The target is a DUF1934 domain-containing protein from Gemella.

Target sequence: MDSKIKITTYVDSEKIHEESYLGSFLEQTSSEKISYSDKNNKKIKIFIDKIKESVSIEKDDSKMYLAYTKTSNDYSTQYGQMKLETQLVNISKKTKNNLTLYEIVYNIHFGSNDKQKNKLKILVKNI

Starting minibinder sequence: NKEKEAIELAKKIFADNPEVLFIAIALVKLAVKSKDPKEKEKSKRQALALAENFGKIEEVKKLEKVLNEI

Predicted structure:
């Protein structure tokens, strides 16, 4: 096991979830990959592309893509497909010793002029 | 407060699925804020549809009851 990974999620500045996992962190020149399994053994992959300045989050067959341009993410429901537009606002990365902290801020846009501001904090500790 | 009740239920239903939890919370907030009855009802149905794929039946029925009061 490579890393201890702490995920903290915020919606409109309110912390809604915080959990720690054992997983892996791969740091390359143009990209970084964070991988872990959730409590139900579902594989999560977070891919940060430093060239495109984008983030993708995969869980099993689902994928959410965050970029500074508005991006449409399709979701199927029993009432039809739902399109959620996402837009990356900021990625920050801080490294100190064996700790790396990502803060990823993005908006979810709805069919009206409404937005939800989300923040994902990822703290990686290399073991 | 029915919005808070719905959000707390979503947190329980999607506890292990934070990426879906974000969407469920957004749909609840949109349902509360929408002034168009058609958009309000669509948001409620979409939140419930997401919950049916992840939650226990009793939790989903509770969420439906709360959403119907919004």
């Amino acid at each position: 096991m490579d890393s201890k990974i702490k995920i903290t999620t915020y919606v409109d500045s309110e912390k809604i979830h915080e959990e720690s996992y054992l997983g892996s962190f791969l740091e390359q020149t143009s990209s970084e990959k964070i991988s872990y399994s959730d409590k139900n053994n579902k594989k999560i992959k977070i891919f940060i592309d430093k060239i495109k300045e984008s983030v993708s989050i995969e869980k099993d067959d689902s994928k959410m893509y965050l970029a500074y341009t508005k991006t449409s993410n399709d979701y199927s429901t029993q009432y039809g497909q739902m399109k959620l537009e996402t837009q990356l606002v900021n990625i920050s990365k801080k490294t100190k010793n064996n700790l790396t902290l990502y803060e990823i801020v993005y908006n979810i846009h709805f069919g009206s002029n409404d937005k939800q501001k989300n923040k994902l904090k990822i703290l990686v500790k290399n073991i | 407060n029915k919005e808070k009740e719905a959000i707390e239920l979503a947190k329980k239903i999607f506890a292990d699925n934070p990426e879906v939890l974000f969407i469920a919370i957004a749909l609840v907030k949109l349902a509360v804020k929408s002034k168009d009855p058609k958009e309000k009802e669509k948001s409620k149905r979409q939140a419930l549809a997401l919950a049916e794929n992840f939650g226990k039946i009793e939790e989903v029925k509770k969420l439906e009851k709360v959403l119907n009061e919004i």

All structures and binding outcomes described here are computed predictions, not laboratory measurements.

## Round 1: Asn53Gly

Binder residue Asn53, in helix 3, has no consistent contact with the target. Its mutation to glycine is predicted to be tolerated, and the starting design remains the incumbent, the best design so far. The variant cannot be placed reliably on the target, so its contacts offer no explanation.

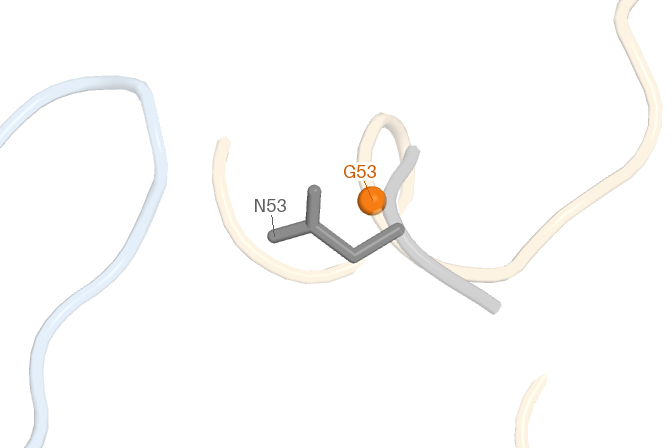
Asn53Gly, with the old side chain in gray and the new in orange; target residues, blue in close-ups, are too distant to appear here. The close-ups each come from a single predicted structure, whose polar contacts are dashed; some don't hold up in repeat predictions, and the text doesn't count them.

## Round 2: Phe22Val

Phe22, in binder helix 2, rests against the target's strand residues Thr9, Val11, Ile16 and Asn118. With valine in its place, predicted binding is far stronger, and this variant becomes the incumbent.

Val22 retains the Asn118 contact and forms a backbone hydrogen bond to target Gln116, while binder Leu50 gains packing against target Met82. The aromatic ring is probably too bulky here, and a compact side chain may let the helix settle against the strands.

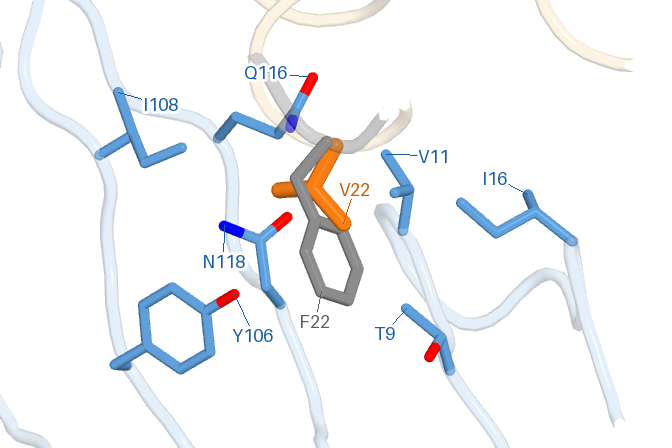
Phe22Val among target residues including Thr9, Val11, Ile16, Gln116 and Asn118.

## Round 3: Ile25Val

This mutation trims one carbon from Ile25, a helix 2 residue that touches target Val11 and Ile16. The variant comes out behind in the prediction and is dropped. Val25 reaches Val11 but no longer Ile16, and several contacts shift elsewhere. Isoleucine's extra length seems necessary to span the two hydrophobic side chains.

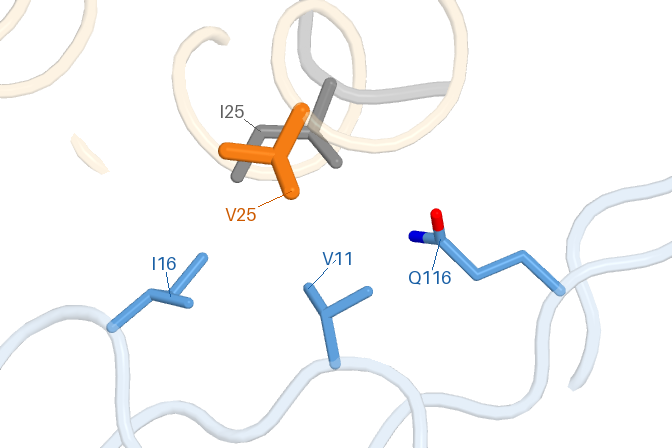
Ile25Val beside target Val11, Ile16 and Gln116.

## Round 4: Glu52Asp

Glu52, in helix 3, hydrogen-bonds to Gln78 and Tyr79 in a target loop. Shortening it to aspartate is predicted to be harmless but brings no gain, so the incumbent stays. Asp52 keeps only the bond to Tyr79. Either the Gln78 bond contributes little, or new contacts from binder Asp16 to target Lys39 and Asn40 compensate.

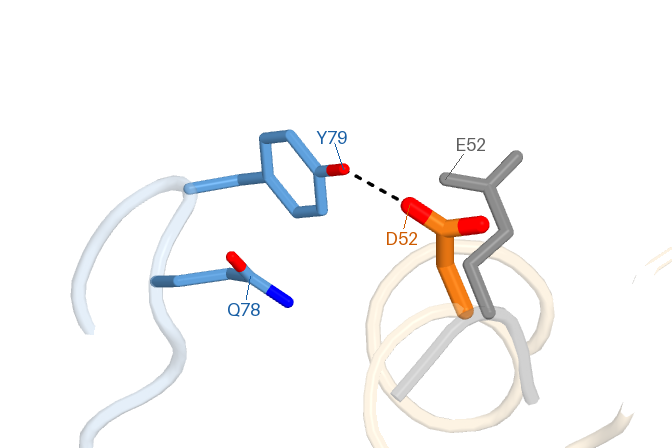
Glu52Asp with target Gln78 and Tyr79.

## Round 5: Lys29Ser

Serine replaces Lys29, which forms a salt bridge from helix 2 to target Asp12. Predicted binding is about the same, and the lysine is retained. Ser29 only grazes target Phe110, and the bridge from binder Lys33 to target Asp114 also disappears. These ion pairs with target loops may be worth little because water competes for their charges.

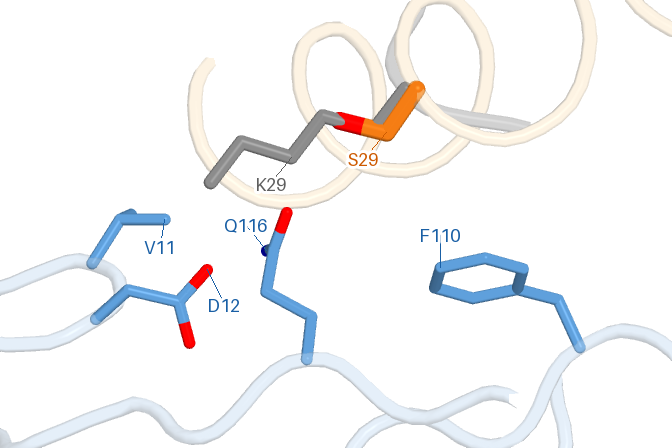
Lys29Ser near target Val11, Asp12, Phe110 and Gln116.

## Round 6: Asn17Leu

Asn17, in the loop before binder helix 2, hydrogen-bonds to target Lys59. Substituting leucine is predicted to be damaging, and the incumbent stands. Leu17 makes only glancing contact with target Asp38, Asn40 and Lys59. Although similar to asparagine in size, its side chain cannot form hydrogen bonds, which probably makes it a poor match for this polar patch.

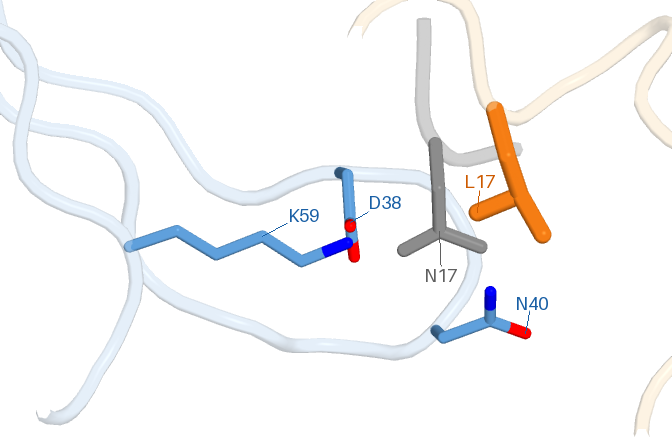
Asn17Leu with target Asp38, Asn40 and Lys59.

## Round 7: Pro18Ser

Pro18 begins helix 2 and lies against target His17. The serine variant is inferior by the score and is set aside. Ser18 still touches His17, but neighboring binder Glu19 loses its packing on target Lys59. Proline restricts the backbone and often suits a helix's first turn, so its rigidity may help position this segment.

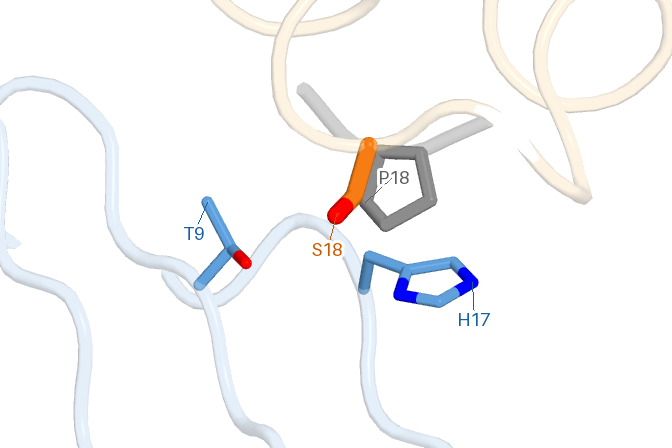
Pro18Ser beside target Thr9 and His17.

## Round 8: Val22Ile

The incumbent's Val22 contacts target Asn118 and makes a backbone hydrogen bond to Gln116. When isoleucine adds one carbon, predicted binding is weaker, so valine stays. Ile22 preserves the hydrogen bond but leans on target Thr9 instead of Asn118. As with phenylalanine, the likely difficulty is limited room.

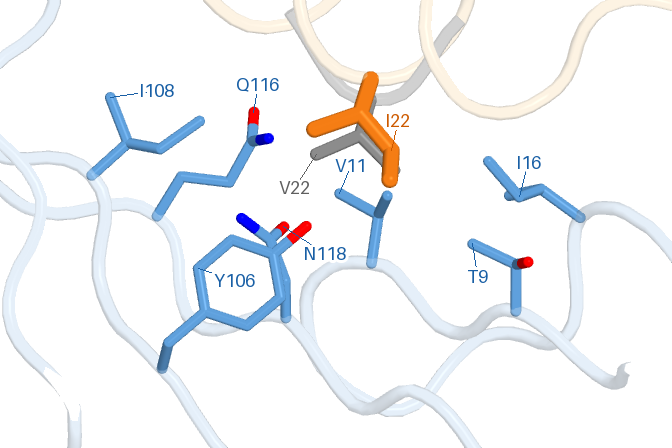
Val22Ile among target residues including Thr9, Gln116 and Asn118.

## Round 9: Val22His

Histidine now takes the place of binder Val22, next to target Gln116 and Asn118. It comes out far behind in the prediction and is rejected. No dependable binding arrangement emerges, so new contacts cannot be assigned. A bulky polar ring would plausibly fit badly in a confined site.

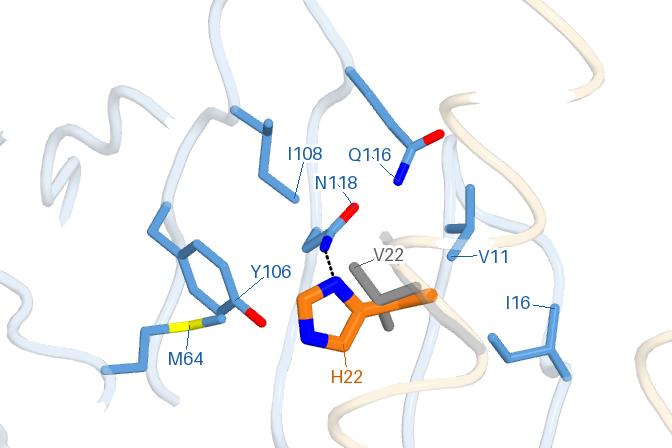
Val22His with surrounding target residues including Val11, Ile16, Tyr106 and Asn118.

## Round 10: Val22Met

This mutation puts a long, flexible side chain where binder Val22 meets target Asn118. It is predicted to be very harmful, and valine is kept. Met22 touches both Thr9 and Asn118 of the target and maintains the backbone bond to Gln116, but binder Leu50 loses contact with target Tyr75. Accommodating the extra volume may disturb packing elsewhere, so added local contact need not mean a better fit.

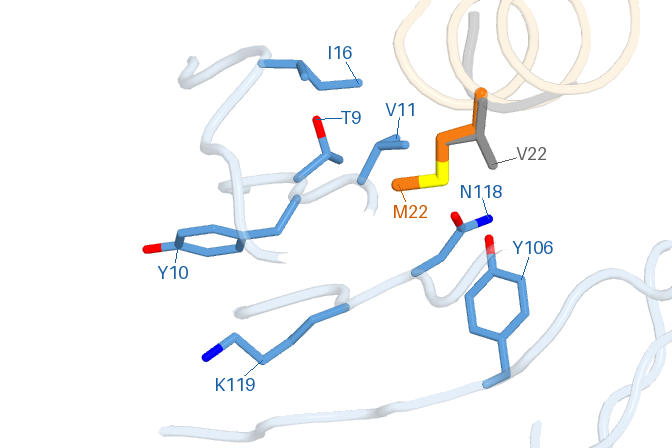
Val22Met near target residues including Thr9, Val11, Ile16 and Asn118.

## Round 11: Ala26Ser

Ala26, in helix 2, nestles against target Ile108 and Phe110 and has a backbone hydrogen bond to Gln116. Serine comes out level in the prediction, leaving the incumbent unchanged. Ser26 contacts target Phe110 and Gln116 and hydrogen-bonds to Asn118, while the backbone bonds from binder positions 22 and 26 to Gln116 are lost. These and other small rearrangements appear to cancel out.

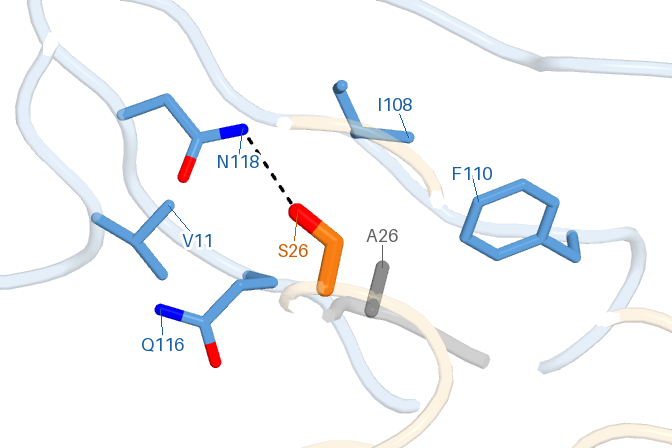
Ala26Ser with target Val11, Ile108, Phe110, Gln116 and Asn118.

## Round 12: Pro18Leu

Leucine replaces Pro18, the binder residue resting on target His17. Predicted binding is much weaker, and proline remains. Leu18 contacts target Ile7 instead, and binder Glu19 loses its salt bridge to target Lys59. Both replacements at position 18 disturb Glu19, supporting the inference that proline organizes the start of the helix.

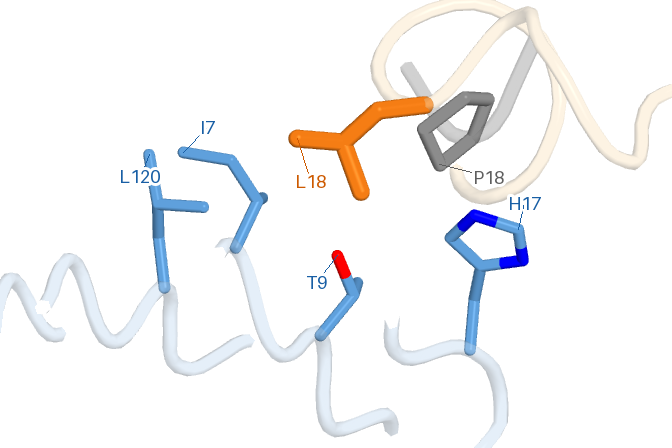
Pro18Leu among target Ile7, Thr9, His17 and Leu120.

## Round 13: Lys11Glu

Lys11, in helix 1, forms a salt bridge with target Glu14, and mutation to glutamate reverses its charge. The variant is far inferior by the score and is discarded. Glu11 has no such bridge and merely brushes target Ile16. Turning an attraction into a repulsion probably accounts for the large penalty.

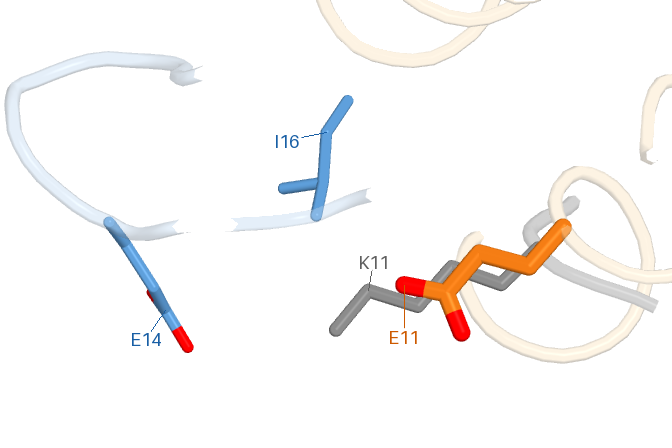
Lys11Glu beside target Glu14 and Ile16.

## Round 14: Asn17Trp

Tryptophan is substituted for binder Asn17, the hydrogen-bond partner of target Lys59. The mutation is predicted to be severely damaging and is not carried forward. Trp17 lies against Lys59 without the hydrogen bond, and binder Glu52 loses its bond to target Tyr79. Like leucine, tryptophan offers the lysine no side-chain oxygen, and its bulk may also shift the binder.

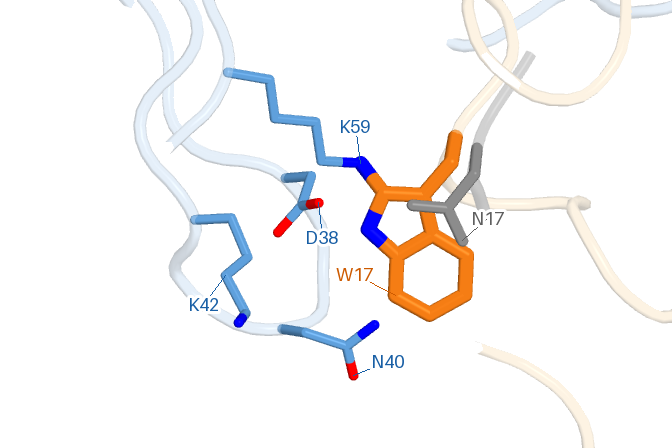
Asn17Trp with target Asp38, Asn40, Lys42 and Lys59.

## Round 15: Leu30Lys

Leu30, in helix 2, sits against target Phe110. Changing it to lysine is predicted to be advantageous, and the new incumbent carries both Val22 and Lys30. Lysine still contacts Phe110, presumably through its hydrocarbon stem, while binder Ala26 loses touch with that ring. The contacts do not explain the gain, although a charged tip may suit a partly exposed position.

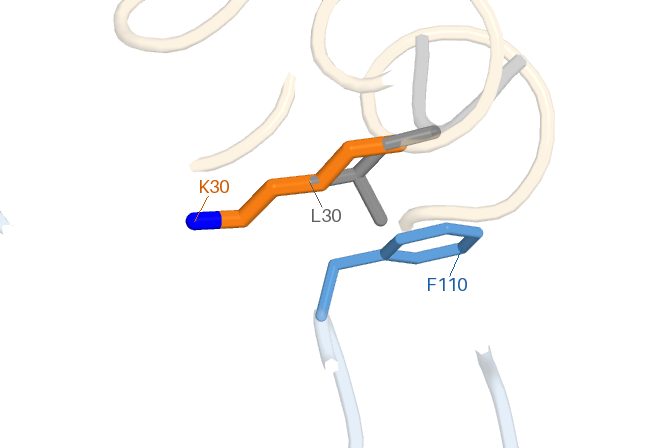
Leu30Lys next to target Phe110.

## Round 16: Val20Asp

Val20, near the start of helix 2, makes only marginal contact with target Tyr75. The aspartate variant comes out ahead in the prediction and becomes the incumbent, retaining Val22 and Lys30.

Asp20 forms a salt bridge to target Lys59 and a hydrogen bond to Tyr75, and binder Asn17 gains a hydrogen bond to target Asn40. The benefit probably comes from recruiting a nearly idle position into the polar network around Lys59.

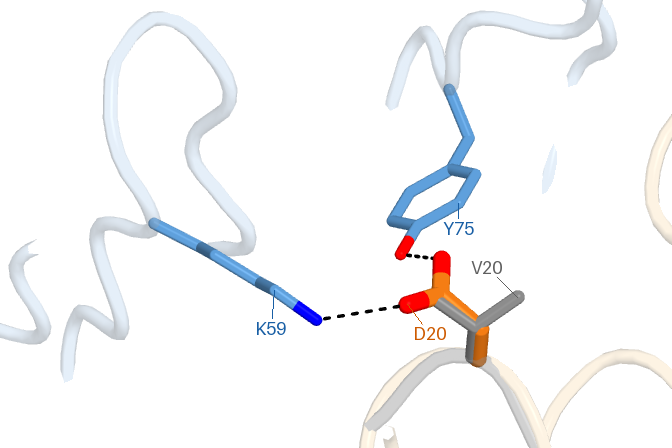
Val20Asp with target Lys59 and Tyr75.

## Round 17: Glu19Met

Glu19, in helix 2, lies along target Lys59 and pairs with its charge. Methionine is predicted to be tolerated, without displacing the incumbent. Met19 packs against target Ile57, Lys59, Met64 and Tyr75, but the salt bridge is gone, as is the bond from binder Asn17 to target Asn40. Broader nonpolar contact seems to offset the lost polar interactions.

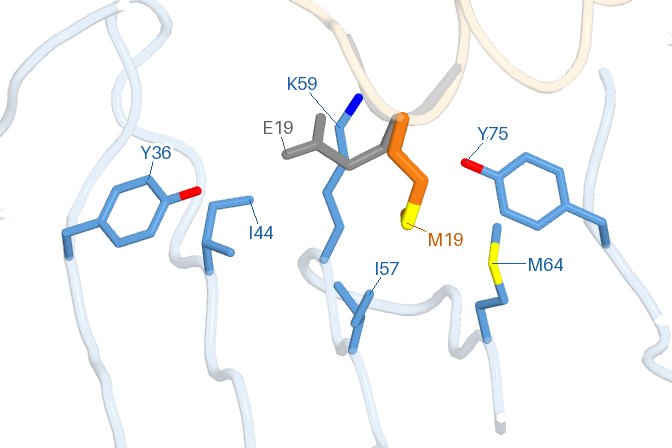
Glu19Met among target residues including Ile57, Lys59, Met64 and Tyr75.

## The resulting design

The best design overall is the incumbent from round 16, which combines Phe22Val, Leu30Lys and Val20Asp. Its predicted binding is far stronger than that of the starting design, and its interface is modelled with confidence.

Final sequence: NKEKEAIELAKKIFADNPEDLVIAIALVKKAVKSKDPKEKEKSKRQALALAENFGKIEEVKKLEKVLNEI

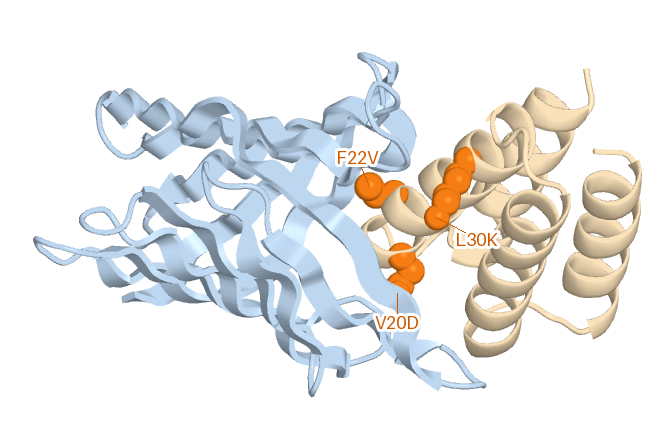
The final complex, with the target in pale blue, the binder in pale orange and side chains that differ from the start as orange spheres.

The predictions favor a binder whose helix 2 fits closely against the target's strands. Position 22 does best with compact valine, and every larger residue tried there fares worse. Position 25, by contrast, prefers isoleucine to valine, apparently to reach both target Val11 and Ile16. Binder Ile23 and Leu27 extend the modelled hydrophobic contact around target Met82, though neither is tested by mutation.

Around this packing, the predictions favor Asn17 and Asp20 as polar partners for target Lys59, proline at position 18, lysine at position 11 opposite target Glu14, and lysine over leucine at position 30 beside target Phe110. Binder positions 19, 26, 29 and 52 each accept the one alternative tried, as does position 53, with less structural certainty. The changes to avoid are added bulk at position 22, a shorter side chain at 25, hydrophobic residues at 17, loss of proline at 18 and a negative charge at 11.